# Design review: an antibody Fv against a helix-turn-helix regulator

The target is a helix-turn-helix transcriptional regulator from Eubacteriales, possibly a single domain of it: MKLTPLRKRRVKAGMSEDLVADYLGITKGSLSMIERGHDNLRLEYAAKLSKLYKCTVDDICRDLGVL

The starting antibody Fv: VH: QVQLVQSGAEVKKPGASVKVSCKASGYTFTDHSIHWVRQAPGQGLEWMGYIRPSNGNTKYNEKFKGKATMTSDTSASTAYMELSSLRSDDTAVYYCARNLDPTIIFAYWGQGTTVTVSS VL: DIVMTQSPSTLSASVGDRVTITCKASQSVSKRLAWYQQKPGKAPKLLISDASNLQSGVPSRFSGSGSGTEFTLTISSLQPDDFATYFCQQYYNSPLTFGQGTKLEIK

The two are predicted to dock like this:
Amino acid sequence: MKLTPLRKRRVKAGMSEDLVADYLGITKGSLSMIERGHDNLRLEYAAKLSKLYKCTVDDICRDLGVL
Amino acid sequence: QVQLVQSGAEVKKPGASVKVSCKASGYTFTDHSIHWVRQAPGQGLEWMGYIRPSNGNTKYNEKFKGKATMTSDTSASTAYMELSSLRSDDTAVYYCARNLDPTIIFAYWGQGTTVTVSS
Amino acid sequence: DIVMTQSPSTLSASVGDRVTITCKASQSVSKRLAWYQQKPGKAPKLLISDASNLQSGVPSRFSGSGSGTEFTLTISSLQPDDFATYFCQQYYNSPLTFGQGTKLEIK
């Protein structure tokens, strides 16, 4: 599998890991681990991603398999 | 109502340093990064880097590493950029800018600070 | 670094003309492309985000198009206020980079 659901959402939004990681204030590696389901996503980051990707927090949660 | 107000013009000699300030108002200072952009006389725009006031993290365009140092004072809602070991080719207008929420582009700009380096 | 190349460097035109400015990226930037207007002595003003999204307060005679590596800014009918320098800027990847600018002059 090339793309996880959350990684796919970022790619469809046309955004690089570098710029999204900068927006969240985390490292590029940390974002990659979150997108691959290896690290938990903090609620404040889910809120920021929903604004950045123009989706709902529920959409982010579904991407991560927690809804 | 977002405003970025920069410190006044500076005239410096080669080898000196200068610290430009950028005071932010109309939003929560720690919610957004402050970027710095330079424009040499008659030239285009160059992105220099940013500081994230919430945690002090910086990212520099490699071209300006060692030349520029970006800091902030959250109690004063002010970002700073210090240029060291000034040379004549550091003569430029230096802008601070803030991103447009929720996007990562520059909708809000300071008025610019002219730094002139001459012997 | 993603190099942004604008053409033309200088454009002479008359009020009422339709003009097109192009911006080419050295690699795909998707739609992460902004256009700015700058008048002498002033900071740049954001006109267009995401290649085609017109900013609030910007006249509808301005439009943008493109994706990937080629982008255009079009002014459908030039007004006296439109004579300025225009810059494109990619925000797909760091470092953020600008085109060298297109100076739009009155003929």

H: and L: mark the antibody's heavy and light chains, each numbered sequentially, and unprefixed residues belong to the target. All structures and binding effects here are computed, not measured.

The site centers on the target helix from Asp18 to Leu24, which presents acidic Asp18 and Asp22 beside Leu19 and Tyr23. The light chain meets the preceding loop, Gly14 to Ser16. The heavy chain meets Gly25 in the following loop and reaches a second helix at Lys51.

## 1. L:Y92W

L:Tyr92, in CDR-L3, lies along Gly14, Met15 and Ser16, and its backbone hydrogen-bonds to Ser16. With tryptophan, predicted binding is reduced, so the starting design remains the current lead. The mutant cannot be placed reliably on the target, leaving no contacts to explain the result.

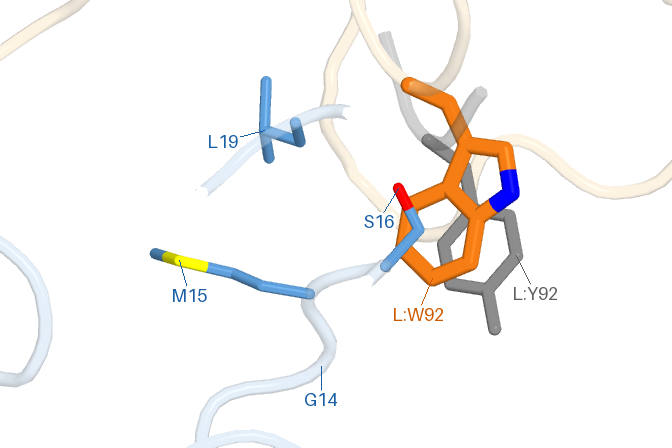
L:Y92W, with the old side chain in gray, the new one in orange, and target Gly14, Met15, Ser16 and Leu19 in blue. In every panel, a dashed line is a polar contact in that particular model; a bond that most other predictions lack is treated as absent in the text.

## 2. L:S30N and L:L96Y

L:Ser30 in CDR-L1 rests against Gly14, while L:Leu96 in CDR-L3 only grazes Leu19. The modelled interaction gets much stronger, and both changes are carried forward.

L:Asn30 keeps the Gly14 contact. L:Tyr96 lies against Asp22 and hydrogen-bonds to it and to the Asp18 backbone. The heavy chain also adjusts: H:Arg52 trades its bonds to the Asp22 and Tyr23 backbone for a salt bridge with Glu44, the H:Asp31 backbone bonds to Lys48, and H:Asn57 bonds to the Gly25 backbone. Tyrosine's reach and hydroxyl plausibly suit the acidic helix, though this mutant does not separate the two changes.

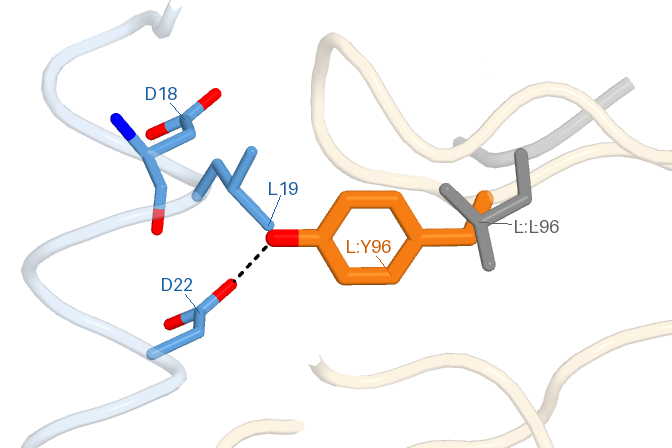
L:L96Y with target Asp18, Leu19 and Asp22.

## 3. L:N93Y

L:Asn93 in CDR-L3 hydrogen-bonds to Ser16. Predicted binding is essentially unchanged, and the current lead stays. Tyrosine leans on Ser16 instead, while H:Lys59 loses its salt bridge with Asp18. The added packing may offset the lost polar contacts.

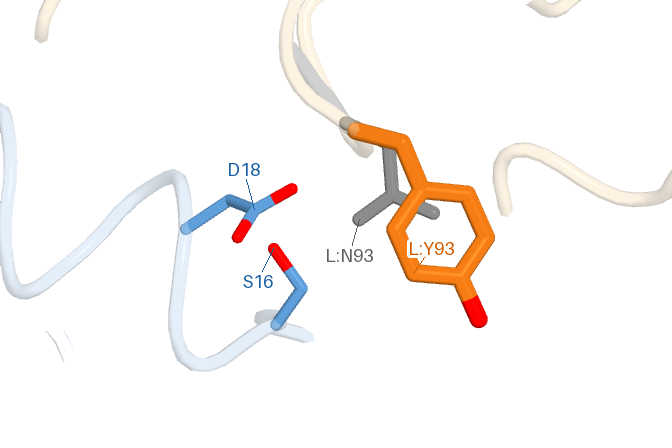
L:N93Y with target Ser16 and Asp18.

## 4. H:P102F

H:Pro102 in CDR-H3 sits against Lys51 and Leu52. The mutant scores below the current lead. Despite its size, phenylalanine only brushes Tyr23 and Leu52, and neighboring H:Asp101 now bonds to Tyr23 through its backbone instead of its side chain. Proline's rigid ring probably holds the loop in a shape that fits this surface.

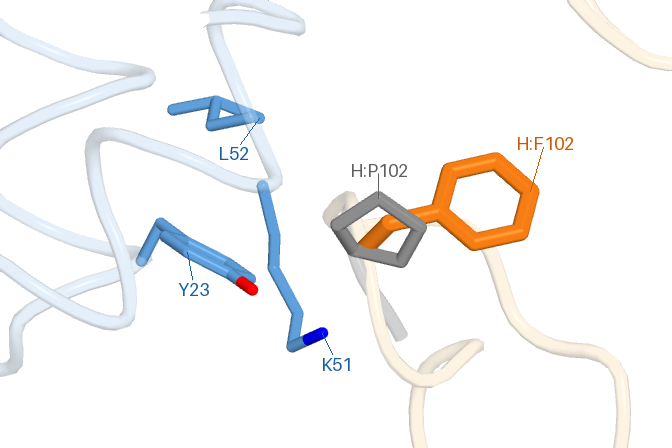
H:P102F with target Tyr23, Lys51 and Leu52.

## 5. H:Y50R and L:Y91F

H:Tyr50 in CDR-H2 lies against Asp22 and hydrogen-bonds to it, and L:Tyr91 in CDR-L3 lightly contacts Leu19. The pair is disfavored by the calculation.

H:Arg50 forms a salt bridge with Asp22, and L:Phe91 keeps the faint Leu19 contact. However, the heavy-chain links to Glu44, Lys48 and Gly25 gained in mutant 2 disappear. Their loss may outweigh the new charge pair, although neither change can be blamed alone.

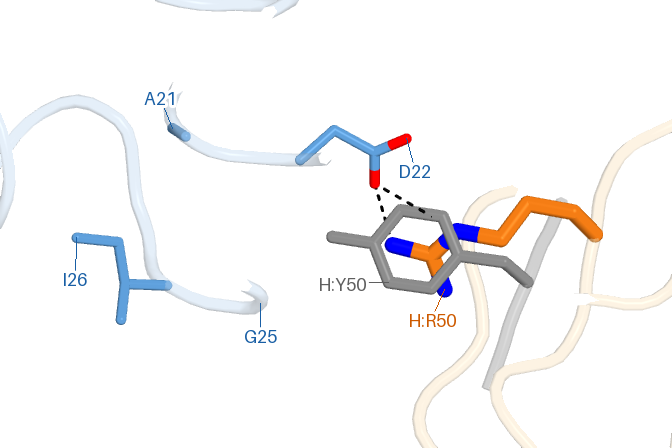
H:Y50R with target Ala21, Asp22, Gly25 and Ile26.

## 6. H:Y50K and L:N93T

These changes replace the side chains that bond H:Tyr50 to Asp22 and L:Asn93 to Ser16. The mutant is predicted to bind worse. H:Lys50 pairs with Asp22 and L:Thr93 bonds to Asp18, but the same links to Glu44, Lys48 and Gly25 are lost. Since H:Lys59 already pairs with Asp22, another positive charge here may add little while disturbing the heavy chain's fit.

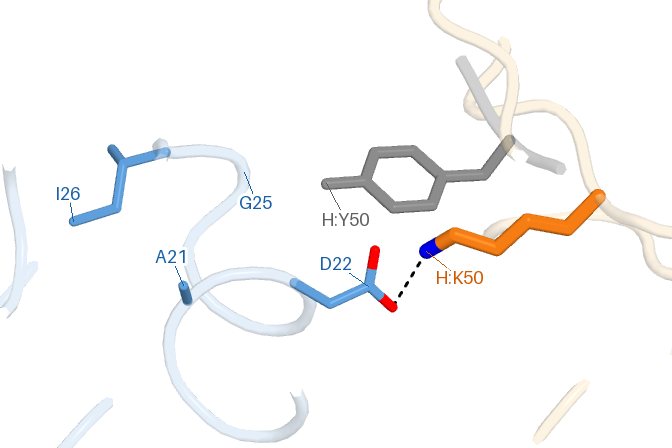
H:Y50K with target Ala21, Asp22, Gly25 and Ile26.

## 7. L:Y96R

L:Tyr96 hydrogen-bonds to Asp22 and the Asp18 backbone. With arginine, the modelled interaction gets weaker. The new side chain finds no lasting partner despite the nearby acids, and the links to Glu44, Lys48 and Gly25 go again. This single change suggests that tyrosine helps seat the whole Fv in a way that opposite charge alone cannot.

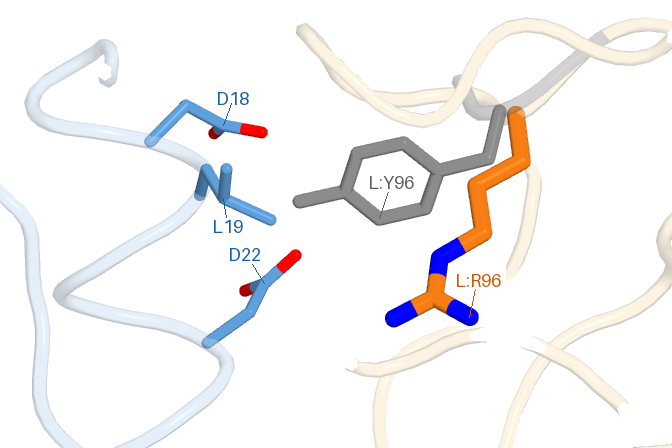
L:Y96R with target Asp18, Leu19 and Asp22.

## 8. L:N30S and L:Y96F

L:Asn30, which touches Gly14, reverts to serine, and L:Tyr96 gives up the hydroxyl that bonds to Asp18 and Asp22. Predicted binding is greatly reduced. No dependable model of the complex emerges, so contacts offer no explanation. A need for the hydroxyl would fit the leucine and arginine results, but the reversion may also contribute.

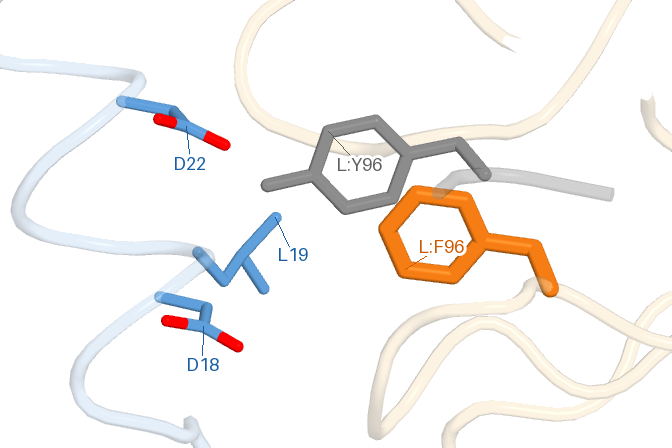
L:Y96F with target Asp18, Leu19 and Asp22.

## 9. H:P102I

Isoleucine replaces the proline that rests on Lys51 and Leu52. The calculation disfavors it. H:Ile102 makes only glancing contact with Tyr23, Lys51 and Leu52, and H:Asp101 again switches to a backbone bond with Tyr23. Aromatic and branched replacements behave alike, suggesting that loop shape matters more here than hydrophobic bulk.

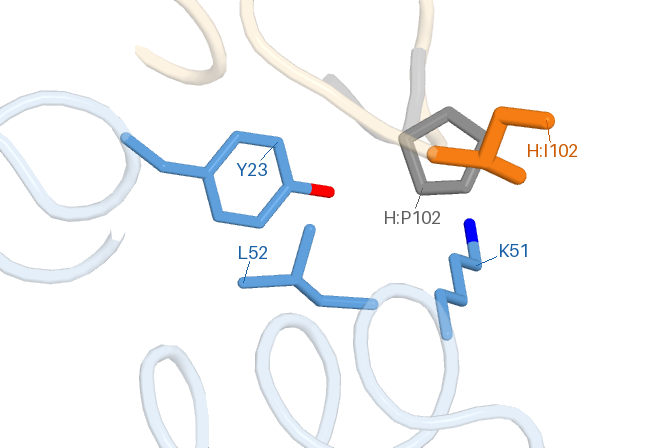
H:P102I with target Tyr23, Lys51 and Leu52.

## 10. H:N57S and H:T103Y

H:Asn57 in CDR-H2 bonds to the Gly25 backbone, while H:Thr103 in CDR-H3 skims Leu19, Tyr23 and Leu52. This mutant scores far below the current lead.

H:Ser57 loses the hydrogen bond, and H:Tyr103 just reaches Met15. The bond from H:Asp101 to Tyr23 also goes, along with the links to Glu44 and Lys48. Serine may be too short and tyrosine too bulky, but their shares cannot be separated here.

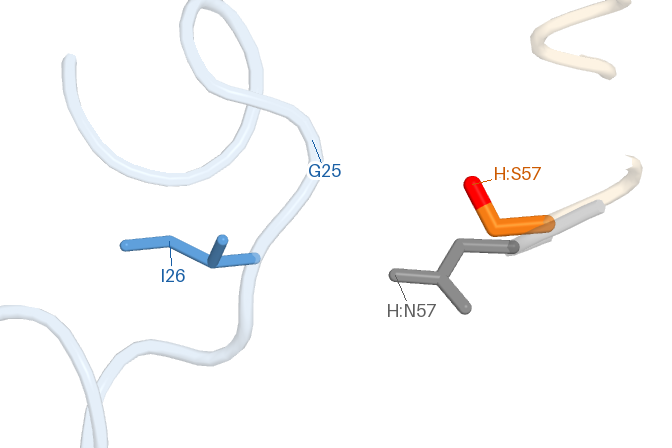
H:N57S with target Gly25 and Ile26.

## 11. H:D101G

H:Asp101 in CDR-H3 hydrogen-bonds to Tyr23 and forms a salt bridge with Lys51. The glycine mutant is predicted to bind much worse. Both interactions vanish, H:Pro102 leaves Lys51, and the links to Glu44 and Lys48 break. The carboxylate probably anchors the loop across the two helices, and glycine's flexibility may compound its loss.

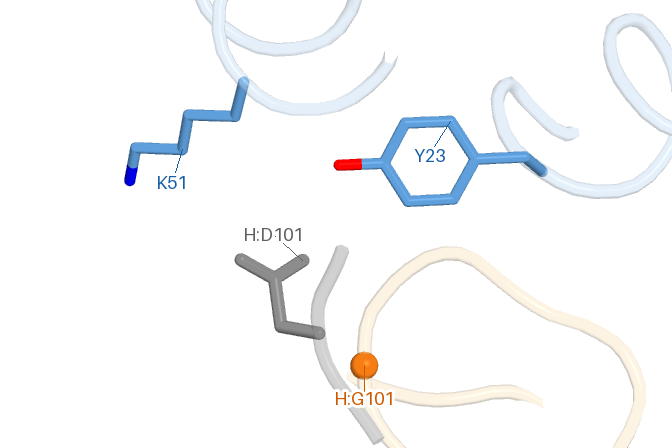
H:D101G with target Tyr23 and Lys51.

## 12. L:N30Y and L:Y92S

L:Asn30 contacts Gly14, and L:Tyr92 covers Met15 and Ser16. Together the changes reduce predicted binding. L:Tyr30 hardly reaches Gly14. L:Ser92 keeps the backbone bond to Ser16 but lacks the ring's packing, and L:Asn93 loses its own bond to Ser16. Thinner coverage of this target loop is the likely cost, and either change could contribute.

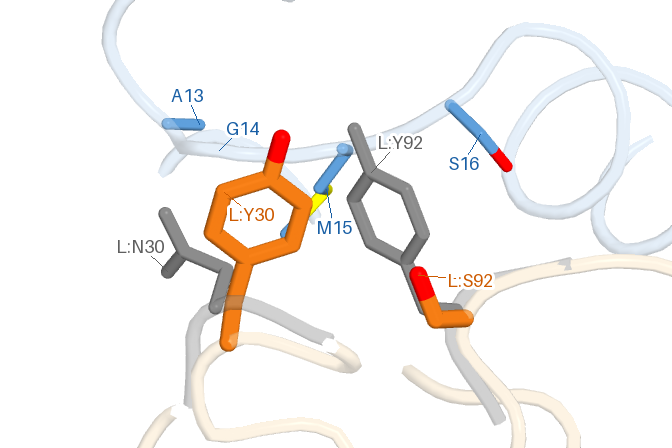
L:Y92S and L:N30Y with target Ala13, Gly14, Met15 and Ser16.

## 13. H:R52Y

H:Arg52 in CDR-H2 lies over Leu24 and Gly25, bonds to the Leu24 backbone, and pairs with Glu44 while sitting close to Lys48. Predicted binding is improved, and this mutant becomes the current lead.

Tyrosine keeps the packing and hydrogen-bonds to Lys48, while H:Ile104 gains contact with Asp22. Relieving the repulsion between arginine and Lys48 seems to be worth more than the Glu44 salt bridge.

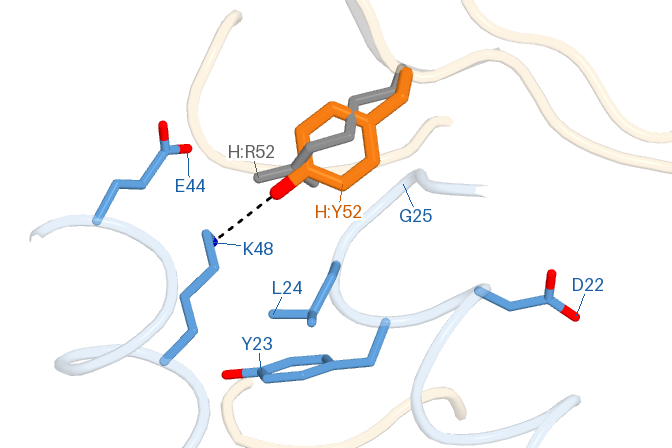
H:R52Y with target residues including Leu24, Gly25, Glu44 and Lys48.

## 14. L:N30Q

L:Asn30, next to Gly14, is lengthened by one methylene group. The mutant scores about level with the current lead, so asparagine stays. Glutamine makes the same contact, suggesting that either amide fits this edge of the site.

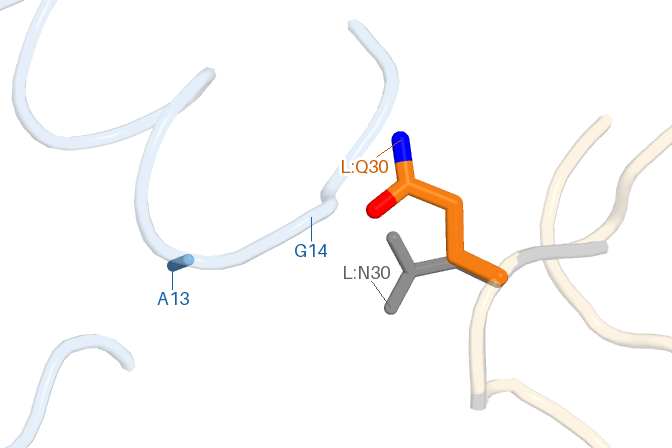
L:N30Q with target Ala13 and Gly14.

## 15. H:Y52L and L:N93H

H:Tyr52 covers Leu24 and Gly25 and bonds to Lys48, while L:Asn93 bonds to Ser16. Predicted binding is about the same, and neither change is kept.

H:Leu52 retains only the Gly25 contact, and L:His93 bonds to Asp18. The bonds from H:Asp31 to Lys48 and from H:Asn55 to Gly25 are lost. Tolerance of leucine fits the idea that removing the positive charge is what matters at H:52, although histidine could be masking a cost.

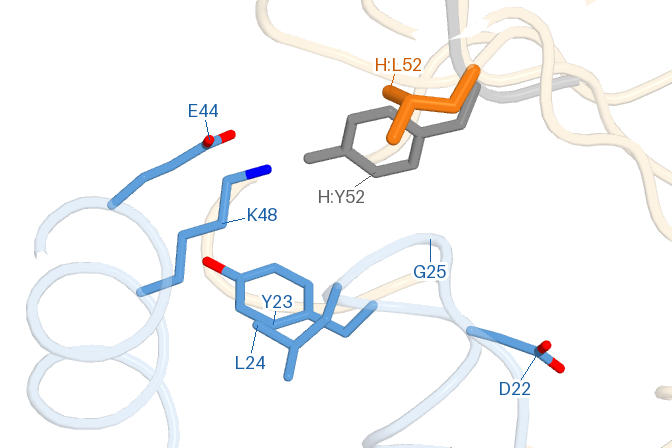
H:Y52L with target residues including Leu24, Gly25, Glu44 and Lys48.

## 16. H:T103F

In the current lead, H:Thr103 has only a faint contact with Tyr23. With phenylalanine, the modelled interaction gets much weaker. The ring settles against Leu52, but H:Asp101 now touches Tyr23 without hydrogen-bonding to it. That bond also disappears in mutant 10, so an aromatic side chain at H:103 probably disturbs this anchor.

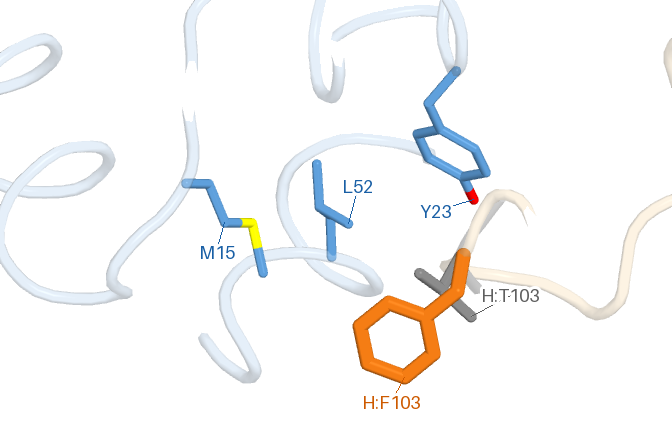
H:T103F with target Met15, Tyr23 and Leu52.

## The final design

The best design is mutant 13, which carries L:S30N, L:L96Y and H:R52Y and is predicted to bind far better than the start, with a confidently modelled interface.

Its sequence: VH: QVQLVQSGAEVKKPGASVKVSCKASGYTFTDHSIHWVRQAPGQGLEWMGYIYPSNGNTKYNEKFKGKATMTSDTSASTAYMELSSLRSDDTAVYYCARNLDPTIIFAYWGQGTTVTVSS VL: DIVMTQSPSTLSASVGDRVTITCKASQSVNKRLAWYQQKPGKAPKLLISDASNLQSGVPSRFSGSGSGTEFTLTISSLQPDDFATYFCQQYYNSPYTFGQGTKLEIK

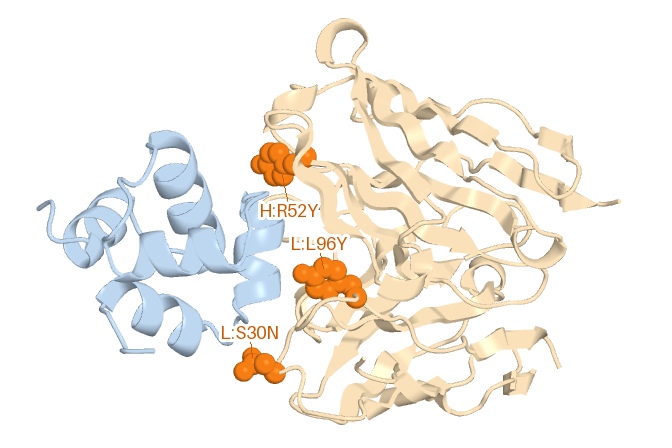
The final complex, with the target in pale blue, the antibody in pale orange, and side chains that differ from the start as orange spheres.

## What this target wants

At Asp18 and Asp22, the predictions favor hydrogen-bonding tyrosines at L:96 and H:50 beside the existing H:Lys59 salt bridges. Every mutant with a positive charge at either tyrosine position is disfavored, though the H:50 changes come only in pairs.

Across Tyr23, Lys51 and Leu52, they favor a carboxylate at H:101, proline at H:102 and compact threonine at H:103. Near Leu24, Gly25 and Lys48, they favor an uncharged side chain at H:52, with tyrosine the best supported, while H:Asn55 and H:Asn57 bond to the Gly25 backbone. Along Met15 and Ser16, tyrosine is the preferred residue at L:92. There is more latitude at L:93, and either amide serves at L:30.

The predictions argue against adding positive charge merely because an acid is near, placing arginine beside Lys48, and adding bulk to CDR-H3 at the expense of the side-chain bond from H:Asp101 to Tyr23.